The target was sarcosine oxidase subunit gamma from unclassified Pelagibacteraceae, or possibly one domain of it: MRDVIRSNDVEIKSSLFQQIIIRGNGDSEFNNTINKLFKLLPPIDNLRIVSNDHNILSKLSYDQWNLLFYKETSDLKITQYIEKLNKTAAILATNYSDAQVFFEIRGQNTFKTLNKLTHFDFREKSFKSMTAAQTLLARIDCTIFKFEDHLLLSCNRSFSDYLEDRLIDAVNF

The starting design was a 71-residue minibinder: MTDMEELEELVDRLPEKADFKELRLDRDSDGNPYVNAYYYARDENGNRRLVGRQYFADDPEDMAALRALAQ

A model of the two together, with the target as the first chain:
């Protein structure tokens, strides 16, 4: 999907986010290092999301945070961030760019459309903004990032064409 | 007033409208006080998002931002 798909009050756009995986223990030095580099303090609770104008930072497991870049960032700059992060002994940072494809989904019929592919409950009572969930859509392992006005869905790049086709079918039918 | 006392006063005055998940006063390795804060702010489109930030007492830019939040 190179372009935006827009139908039935749903808009879907695919993207490749640059991405760093950051492993660590969430102690003071971990937090200070990340805040110094990104002006963003890592979330404490699993499946929580913090963001600013430049980055999305999510805690996806006990010892793993995922850092996404909203704005295009050079490969050199990504390498430099990883080198700076890895100077802290308790941090292991890895370039995970291009391992996953992301779908940005907006519009009034977003939940109804996605519920053709999954039984997941997207409503605010069950799935709050600024949180993430890991579930199946069209039988593909996906991570869902919920924001106030849109969702991001991610899946392994190897399944991205299949998931895209299922999303197009769901929007149209 | 010490830097820690100012941070404590500002933290006490932070508006309730922000849903703070954690406000934790601490000291860095040099003993300088700072606060860890999580709060909702609006982006360019008016949408609320959760921000996490550290504010260091010895950083004038951080303190100006924190004072603005406490108003």
């Amino acid at each position: 999907m190179r372009d935006v798909i827009r139908s039935n009050d749903v808009e879907i756009k695919s993207s490749l986010f640059q991405q760093i995986i950051i492993r660590g223990n969430g102690d003071s030095e971990f937090n200070n290092t990340i805040n110094k580099l990104f002006k963003l303090l890592p979330p404490i609770d699993n499946l929580r999301i913090v963001s600013n104008d430049h980055n999305i930072l999510s805690k996806l497991s006990y010892d793993q945070w995922n850092l996404l870049f909203y704005k295009e960032t050079s490969d050199l700059k990504i390498t430099q961030y990883i080198e700076k992060l890895n100077k802290t002994a308790a941090i292991l940072a890895t370039n995970y760019s291009d391992a996953q494809v992301f779908f940005e989904i907006r519009g009034q019929n977003t939940f109804k459309t996605l519920n053709k592919l999954t039984h997941f409950d997207f409503r605010e009572k069950s799935f709050k903004s600024m949180t993430a969930a890991q579930t199946l859509l069209a039988r593909i392992d996906c991570t869902i990032f919920k924001f106030e006005d849109h969702l991001l869905l991610s899946c392994n790049r190897s399944f991205s064409d299949y998931l895209e086709d299922r999303l197009i079918d769901a929007v149209n039918f | 007033m010490t830097d820690m006392e100012e941070l404590e006063e500002l933290v006490d005055r932070l508006p309730e409208k922000a849903d703070f998940k954690e406000l934790r006063l601490d000291r860095d390795s040099d003993g300088n006080p700072y606060v860890n804060a999580y709060y909702y702010a609006r982006d360019e489109n008016g949408n609320r998002r959760l921000v996490g930030r550290q504010y260091f007492a010895d950083d004038p830019e951080d303190m100006a931002a924190l004072r603005a939040l406490a108003q």

The site comprised the target's R48–N52 strand, its K39–I44 loop, helix residues N32 and N35, and D53, S129, M130, E148 and D149. The binder's third strand made backbone hydrogen bonds to target S51 and L41, while its second strand contributed side chains. All structures and outcomes here were computed predictions, with no experimental check.

Scoring of binder edits Y38M and V51L placed the first design far below the start in predicted binding. Binder Y38, on the second strand, had rested against target L41, P42, I44 and V50 and hydrogen-bonded to the P42 backbone, whereas binder V51 had only grazed the target. The variant could not be placed reliably. Loss of the tyrosine was a plausible cause, though neither edit was isolated.

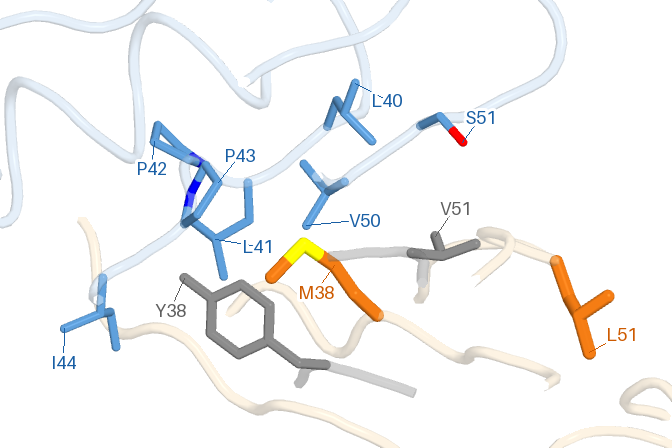
Y38M and V51L are overlaid on the earlier pose near target L40–I44, V50 and S51, with old side chains gray, new ones orange and target residues blue. Dashes in these pictures mark polar contacts in a single prediction; a bond that most other predictions lack is treated as absent in the text.

The pair A37L and R53E was annotated as reducing predicted affinity. Binder position 37 brushed target L41 with either side chain. On the third strand, binder R53 had lain against target K39, but glutamate scarcely reached it, suggesting that packing mattered more here than opposite charge.

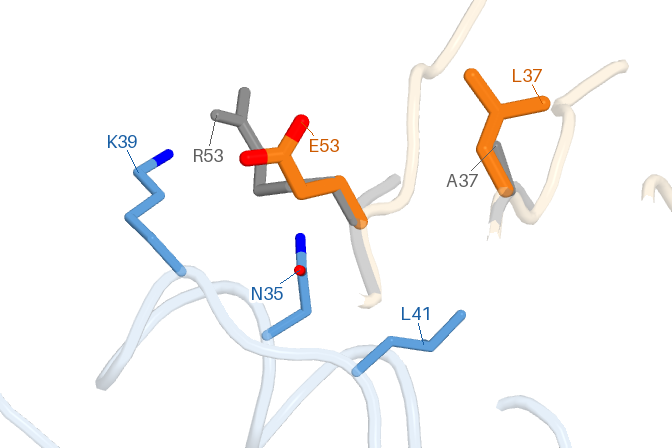
R53E and A37L are shown with target N35, K39 and L41.

Seemingly, the design with D26F and A37L had about the same predicted affinity as the running best. Binder position 26, on the first strand, had no stable contact before or after, and binder L37 remained marginal. This tolerance of A37L pointed to R53E as the likelier cause of the preceding loss.

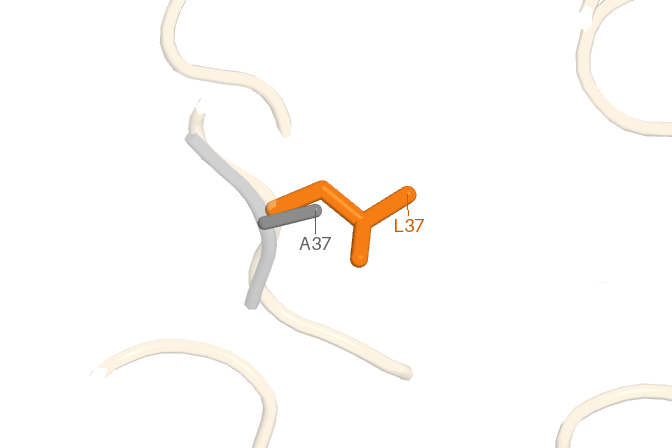
A37L is shown, with no target residue near enough to draw.

Against the running best, R48K, R53F and F56M together were predicted to bind much more weakly. On the third strand, binder R48 had bonded to target E148 through backbone, binder R53 had met target K39, and binder F56 had skimmed target N35. No dependable pose emerged to show which edit was responsible.

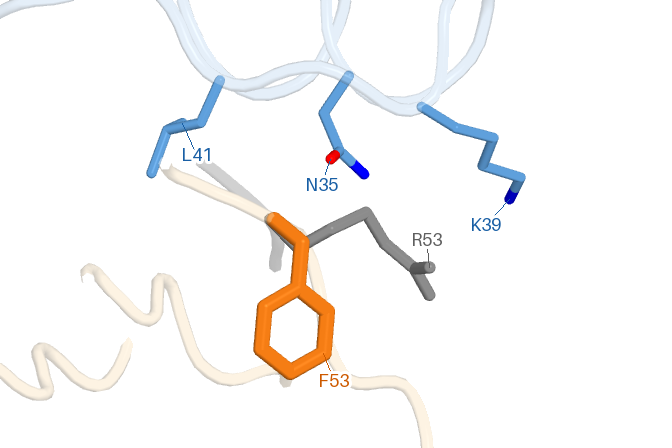
R53F is overlaid on the earlier pose beside target N35, K39 and L41.

Scoring put the design with Y40L, R53Q and Q54E far below the running best in predicted binding. Binder Q54 had hydrogen-bonded to target N32 and packed against N32, N35 and L41, while binder Y40 had lightly touched target R48 and M130. The new pose was uncertain. Placing a charge at binder position 54 may have been costly, as may losing the arginine beside target K39.

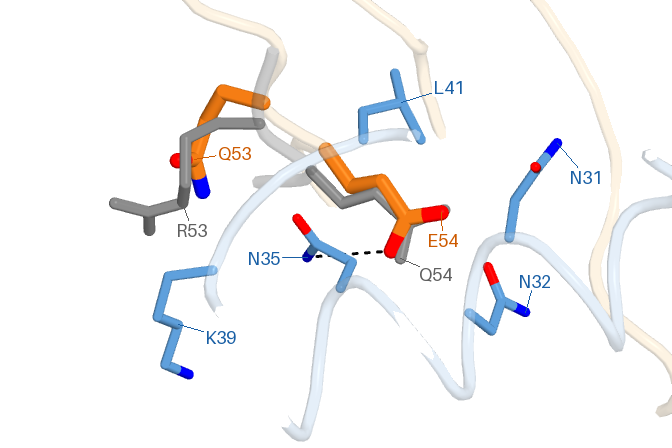
Q54E and R53Q are shown with target N32, N35, K39 and L41.

The predicted annotation for Y34F, R48H and Q54K was strongly affinity-reducing. Binder Y34 had been peripheral, near target S28 and N32, and binder R48 had made a backbone bond to target E148. A charge again replaced binder Q54 and again no reliable pose resulted, consistent with a preference for neutral side chains there, although the other edits could have contributed.

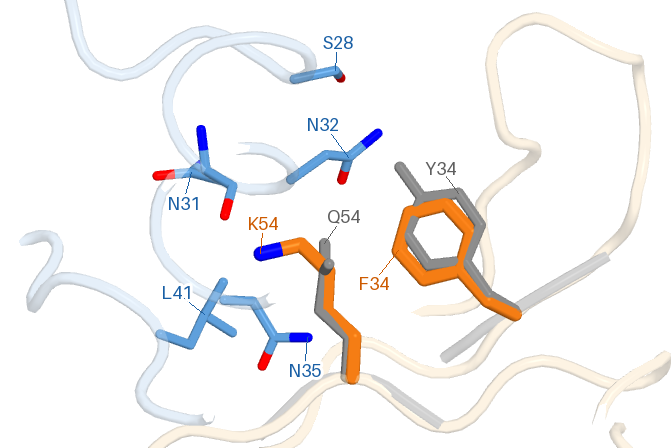
Q54K and Y34F are overlaid on the earlier pose near target S28, N32, N35 and L41.

The modelled affinity of the design with K21E and Y40W appeared higher than that of the running best. On the first strand, binder K21 had faced the like charge of target R48, and glutamate formed a salt bridge instead. On the second, the larger ring of binder W40 packed against target M130, which tyrosine had hardly reached. Either could explain the gain, and both edits were carried forward.

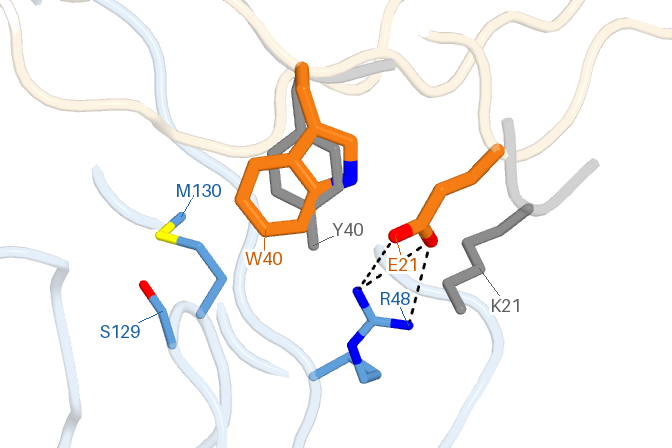
Y40W and K21E are shown with target R48, S129 and M130.

Versus the new running best, N47F, R53V and V51G gave weaker predicted binding. Binder F47 still lay against target E148 and D149 but lacked asparagine's hydrogen bond to D149. Binder V53 gave up the packing against target K39, and binder G51 only grazed target S51. Despite new contacts elsewhere, the backbone bond from binder G52 to target L41 disappeared, perhaps because editing both its neighbours loosened the strand.

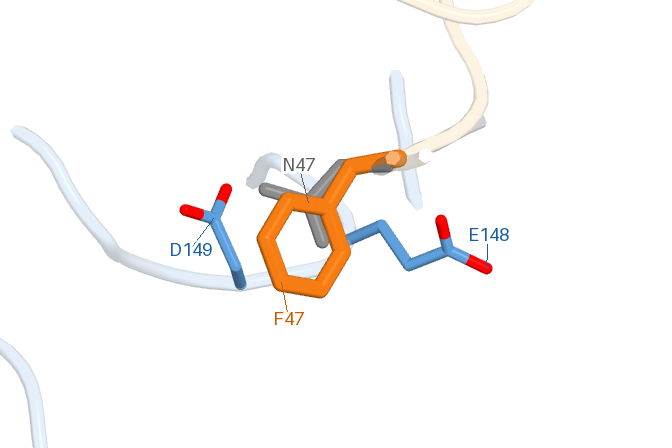
N47F is shown with target E148 and D149.

Scoring of E21Q, Y38F and G46N placed the design far below the running best in computed affinity. Binder Q21 reduced the salt bridge with target R48 to a hydrogen bond. Binder F38, lacking the hydroxyl, lost the bond to the target P42 backbone and exchanged contact with I44 for P43. Binder position 46 stayed marginal beside target E148, so the two polar losses were the likelier explanation.

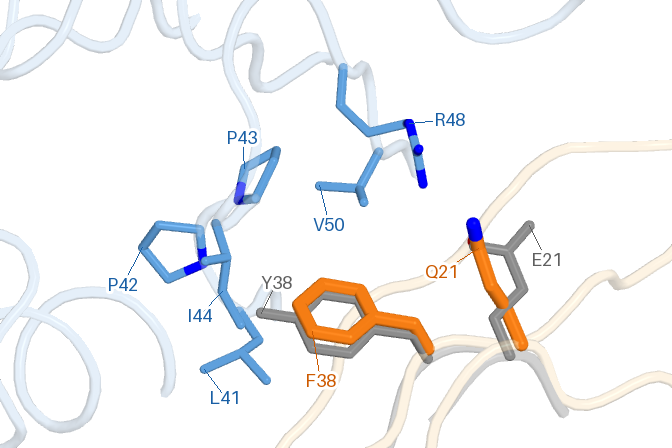
Y38F and E21Q are shown with target L41–I44, R48 and V50.

E22L with N47H was annotated as roughly neutral for predicted affinity. Binder position 22 only skimmed target I44 in either form. Binder H47 kept the packing and the hydrogen bond to target D149 and added one to E148, suggesting that histidine could stand in for asparagine. The running best was kept.

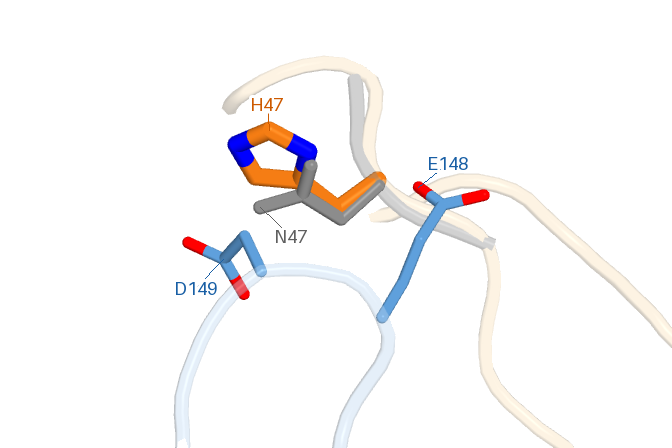
N47H is shown with target E148 and D149.

Seemingly, D26T, L50K and R53E left predicted affinity far lower than that of the running best. Binder L50 had sat against target V50 and M130 while pairing its backbone with S51, and binder D26 had made no lasting contact. The variant had no trustworthy pose. Lysine probably suited that hydrophobic patch poorly, though R53E was already suspect.

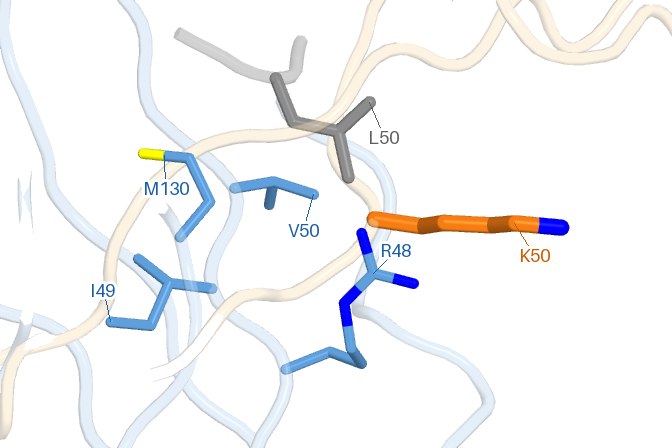
L50K is overlaid on the earlier pose beside target R48, I49, V50 and M130.

Compared with the running best, the design with E44S, L50Y and Q54L was predicted to bind more strongly. Binder Y50 kept leucine's contacts and extended its packing to target R48. Binder L54 lost the hydrogen bond to target N32 but still packed against N32, N35 and L41, and binder loop position 44 had no stable contact either way. Elsewhere, binder D59 gained a salt bridge with target K39, and binder N36 lost its packing against target L41. The tyrosine's broader surface may have helped, but it was not isolated. All three edits were carried forward.

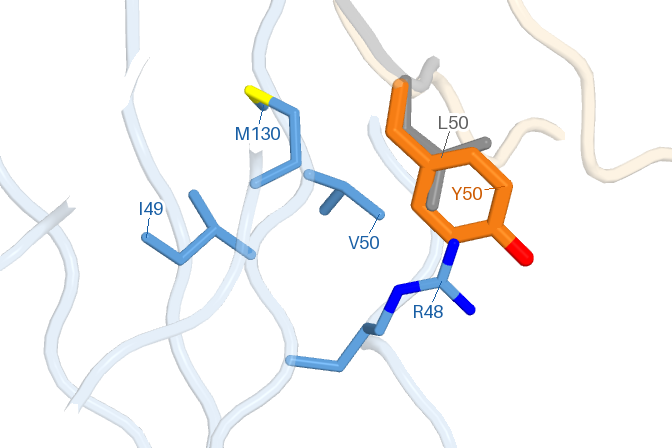
L50Y is shown with target R48, I49, V50 and M130.

Scoring placed R49T with Y50E far below this running best in predicted binding. Binder R49 had packed against target S51, N52 and M130, bonded to the N52 backbone and formed a salt bridge with D53. The variant could not be positioned with confidence. As with lysine, a charge at binder position 50 probably clashed with the hydrophobic character of target V50 and M130, although the arginine's contacts were also at stake.

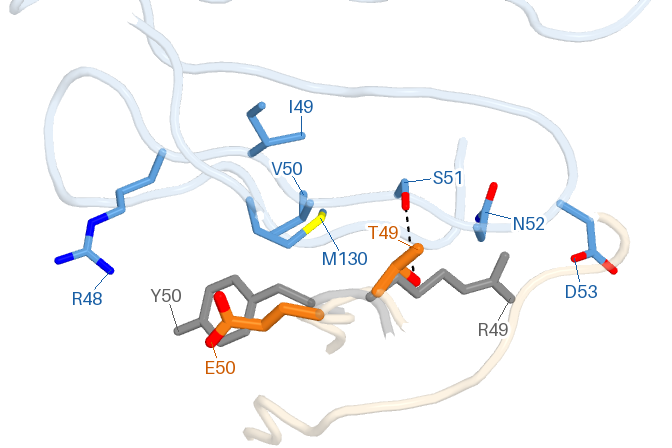
Y50E and R49T are shown with target R48–D53 and M130.

The computed annotation for E21K, L54R and D62E was strongly affinity-reducing. Binder K21 lost the salt bridge with target R48. Binder R54 reached target S28 but stopped packing against N32 and L41, and target K39 lost its salt bridges with binder positions 59 and 62. These losses plausibly added up.

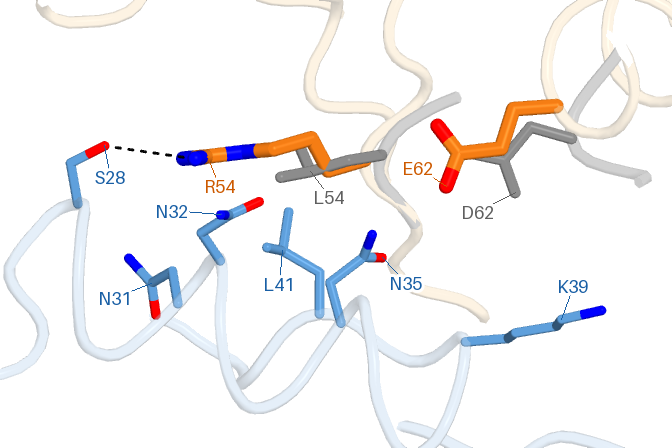
L54R and D62E are shown with target S28, N32, N35, K39 and L41.

The design with N47Q and D59Q appeared to have lower predicted affinity than the running best. The longer binder Q47 still touched target D149 but lost the hydrogen bond to it and the packing against E148. In a binder loop, neutral Q59 no longer paired with target K39. Binder R49 also lost its bond to the target N52 backbone, leaving several possible causes.

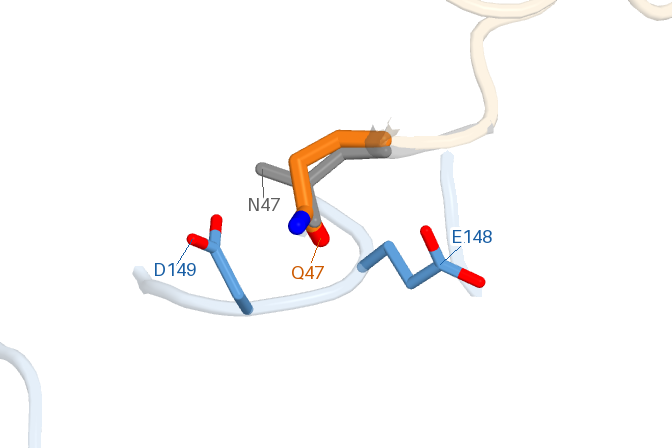
N47Q is shown with target E148 and D149.

Against the running best, P15A, R49I and L54Q were about equivalent in predicted binding and were not carried forward. Binder position 15, in the first helix, had no stable contact. Binder I49 gave up the salt bridge with target D53 and most of its packing, and the binder's packing against target E148 and D149 receded. Binder Q54 and Y34, however, both gained hydrogen bonds to target N32, possibly in compensation. Binder R49 thus seemed replaceable, which further implicated Y50E in the earlier loss.

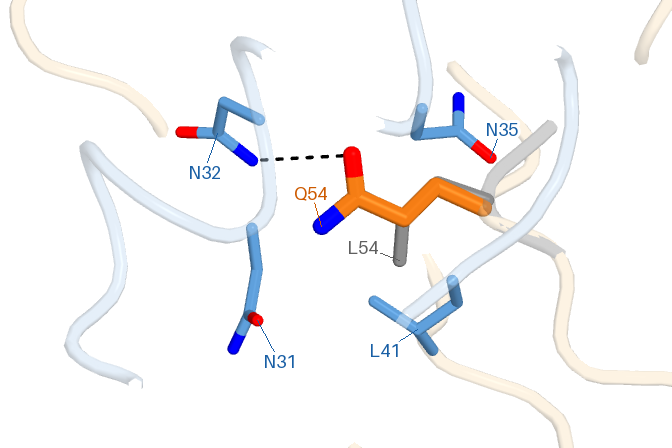
L54Q is shown with target N31, N32, N35 and L41.

Scoring of G46K and V51N put the design below the running best in predicted affinity. Binder K46, like glycine, only grazed target E148. Binder N51 added glancing contacts with target K39, L40 and N52 to those valine had made with V50 and S51. The contacts did not explain the decline.

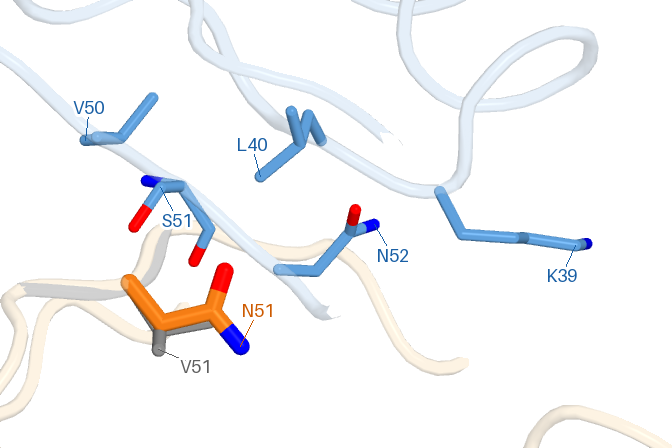
V51N is shown with target K39, L40, V50, S51 and N52.

The best design overall carried K21E, Y40W, E44S, L50Y and Q54L, had a confidently modelled interface, and was predicted to bind far better than the start: MTDMEELEELVDRLPEKADFEELRLDRDSDGNPYVNAYYWARDSNGNRRYVGRLYFADDPEDMAALRALAQ

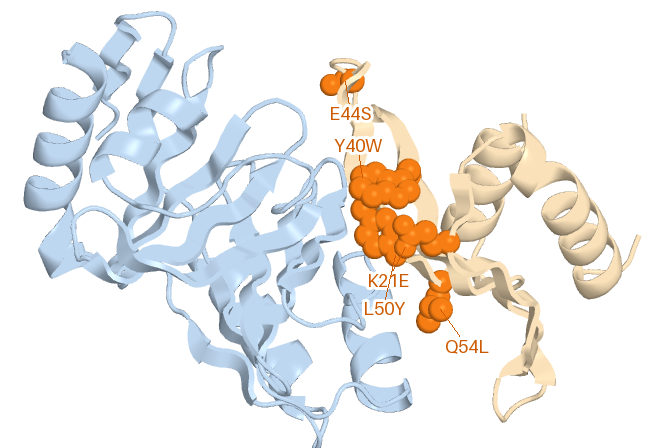
The final complex is shown with the target pale blue, the binder pale orange and the side chains that differ from the start as orange spheres.

The predictions favored a binder whose third strand paired its backbone with target S51 and L41, supported by aromatic side chains: Y38 against the target's L41–I44 loop with its hydroxyl intact, W40 against target M130, and Y50 across target R48, V50 and M130. They favored an uncharged leucine or glutamine at binder position 54, and an asparagine or histidine at 47 able to hydrogen-bond to target D149. Around this core they favored acidic binder residues, with E21 facing target R48 and D59 and D62 facing target K39. Because edits came in groups, these preferences remained inferences. On that basis, the changes to avoid in the binder were a charge at 50 or 54, loss of the acidic partners, and replacement of Y38, V51 or R53, the last despite its like charge beside target K39.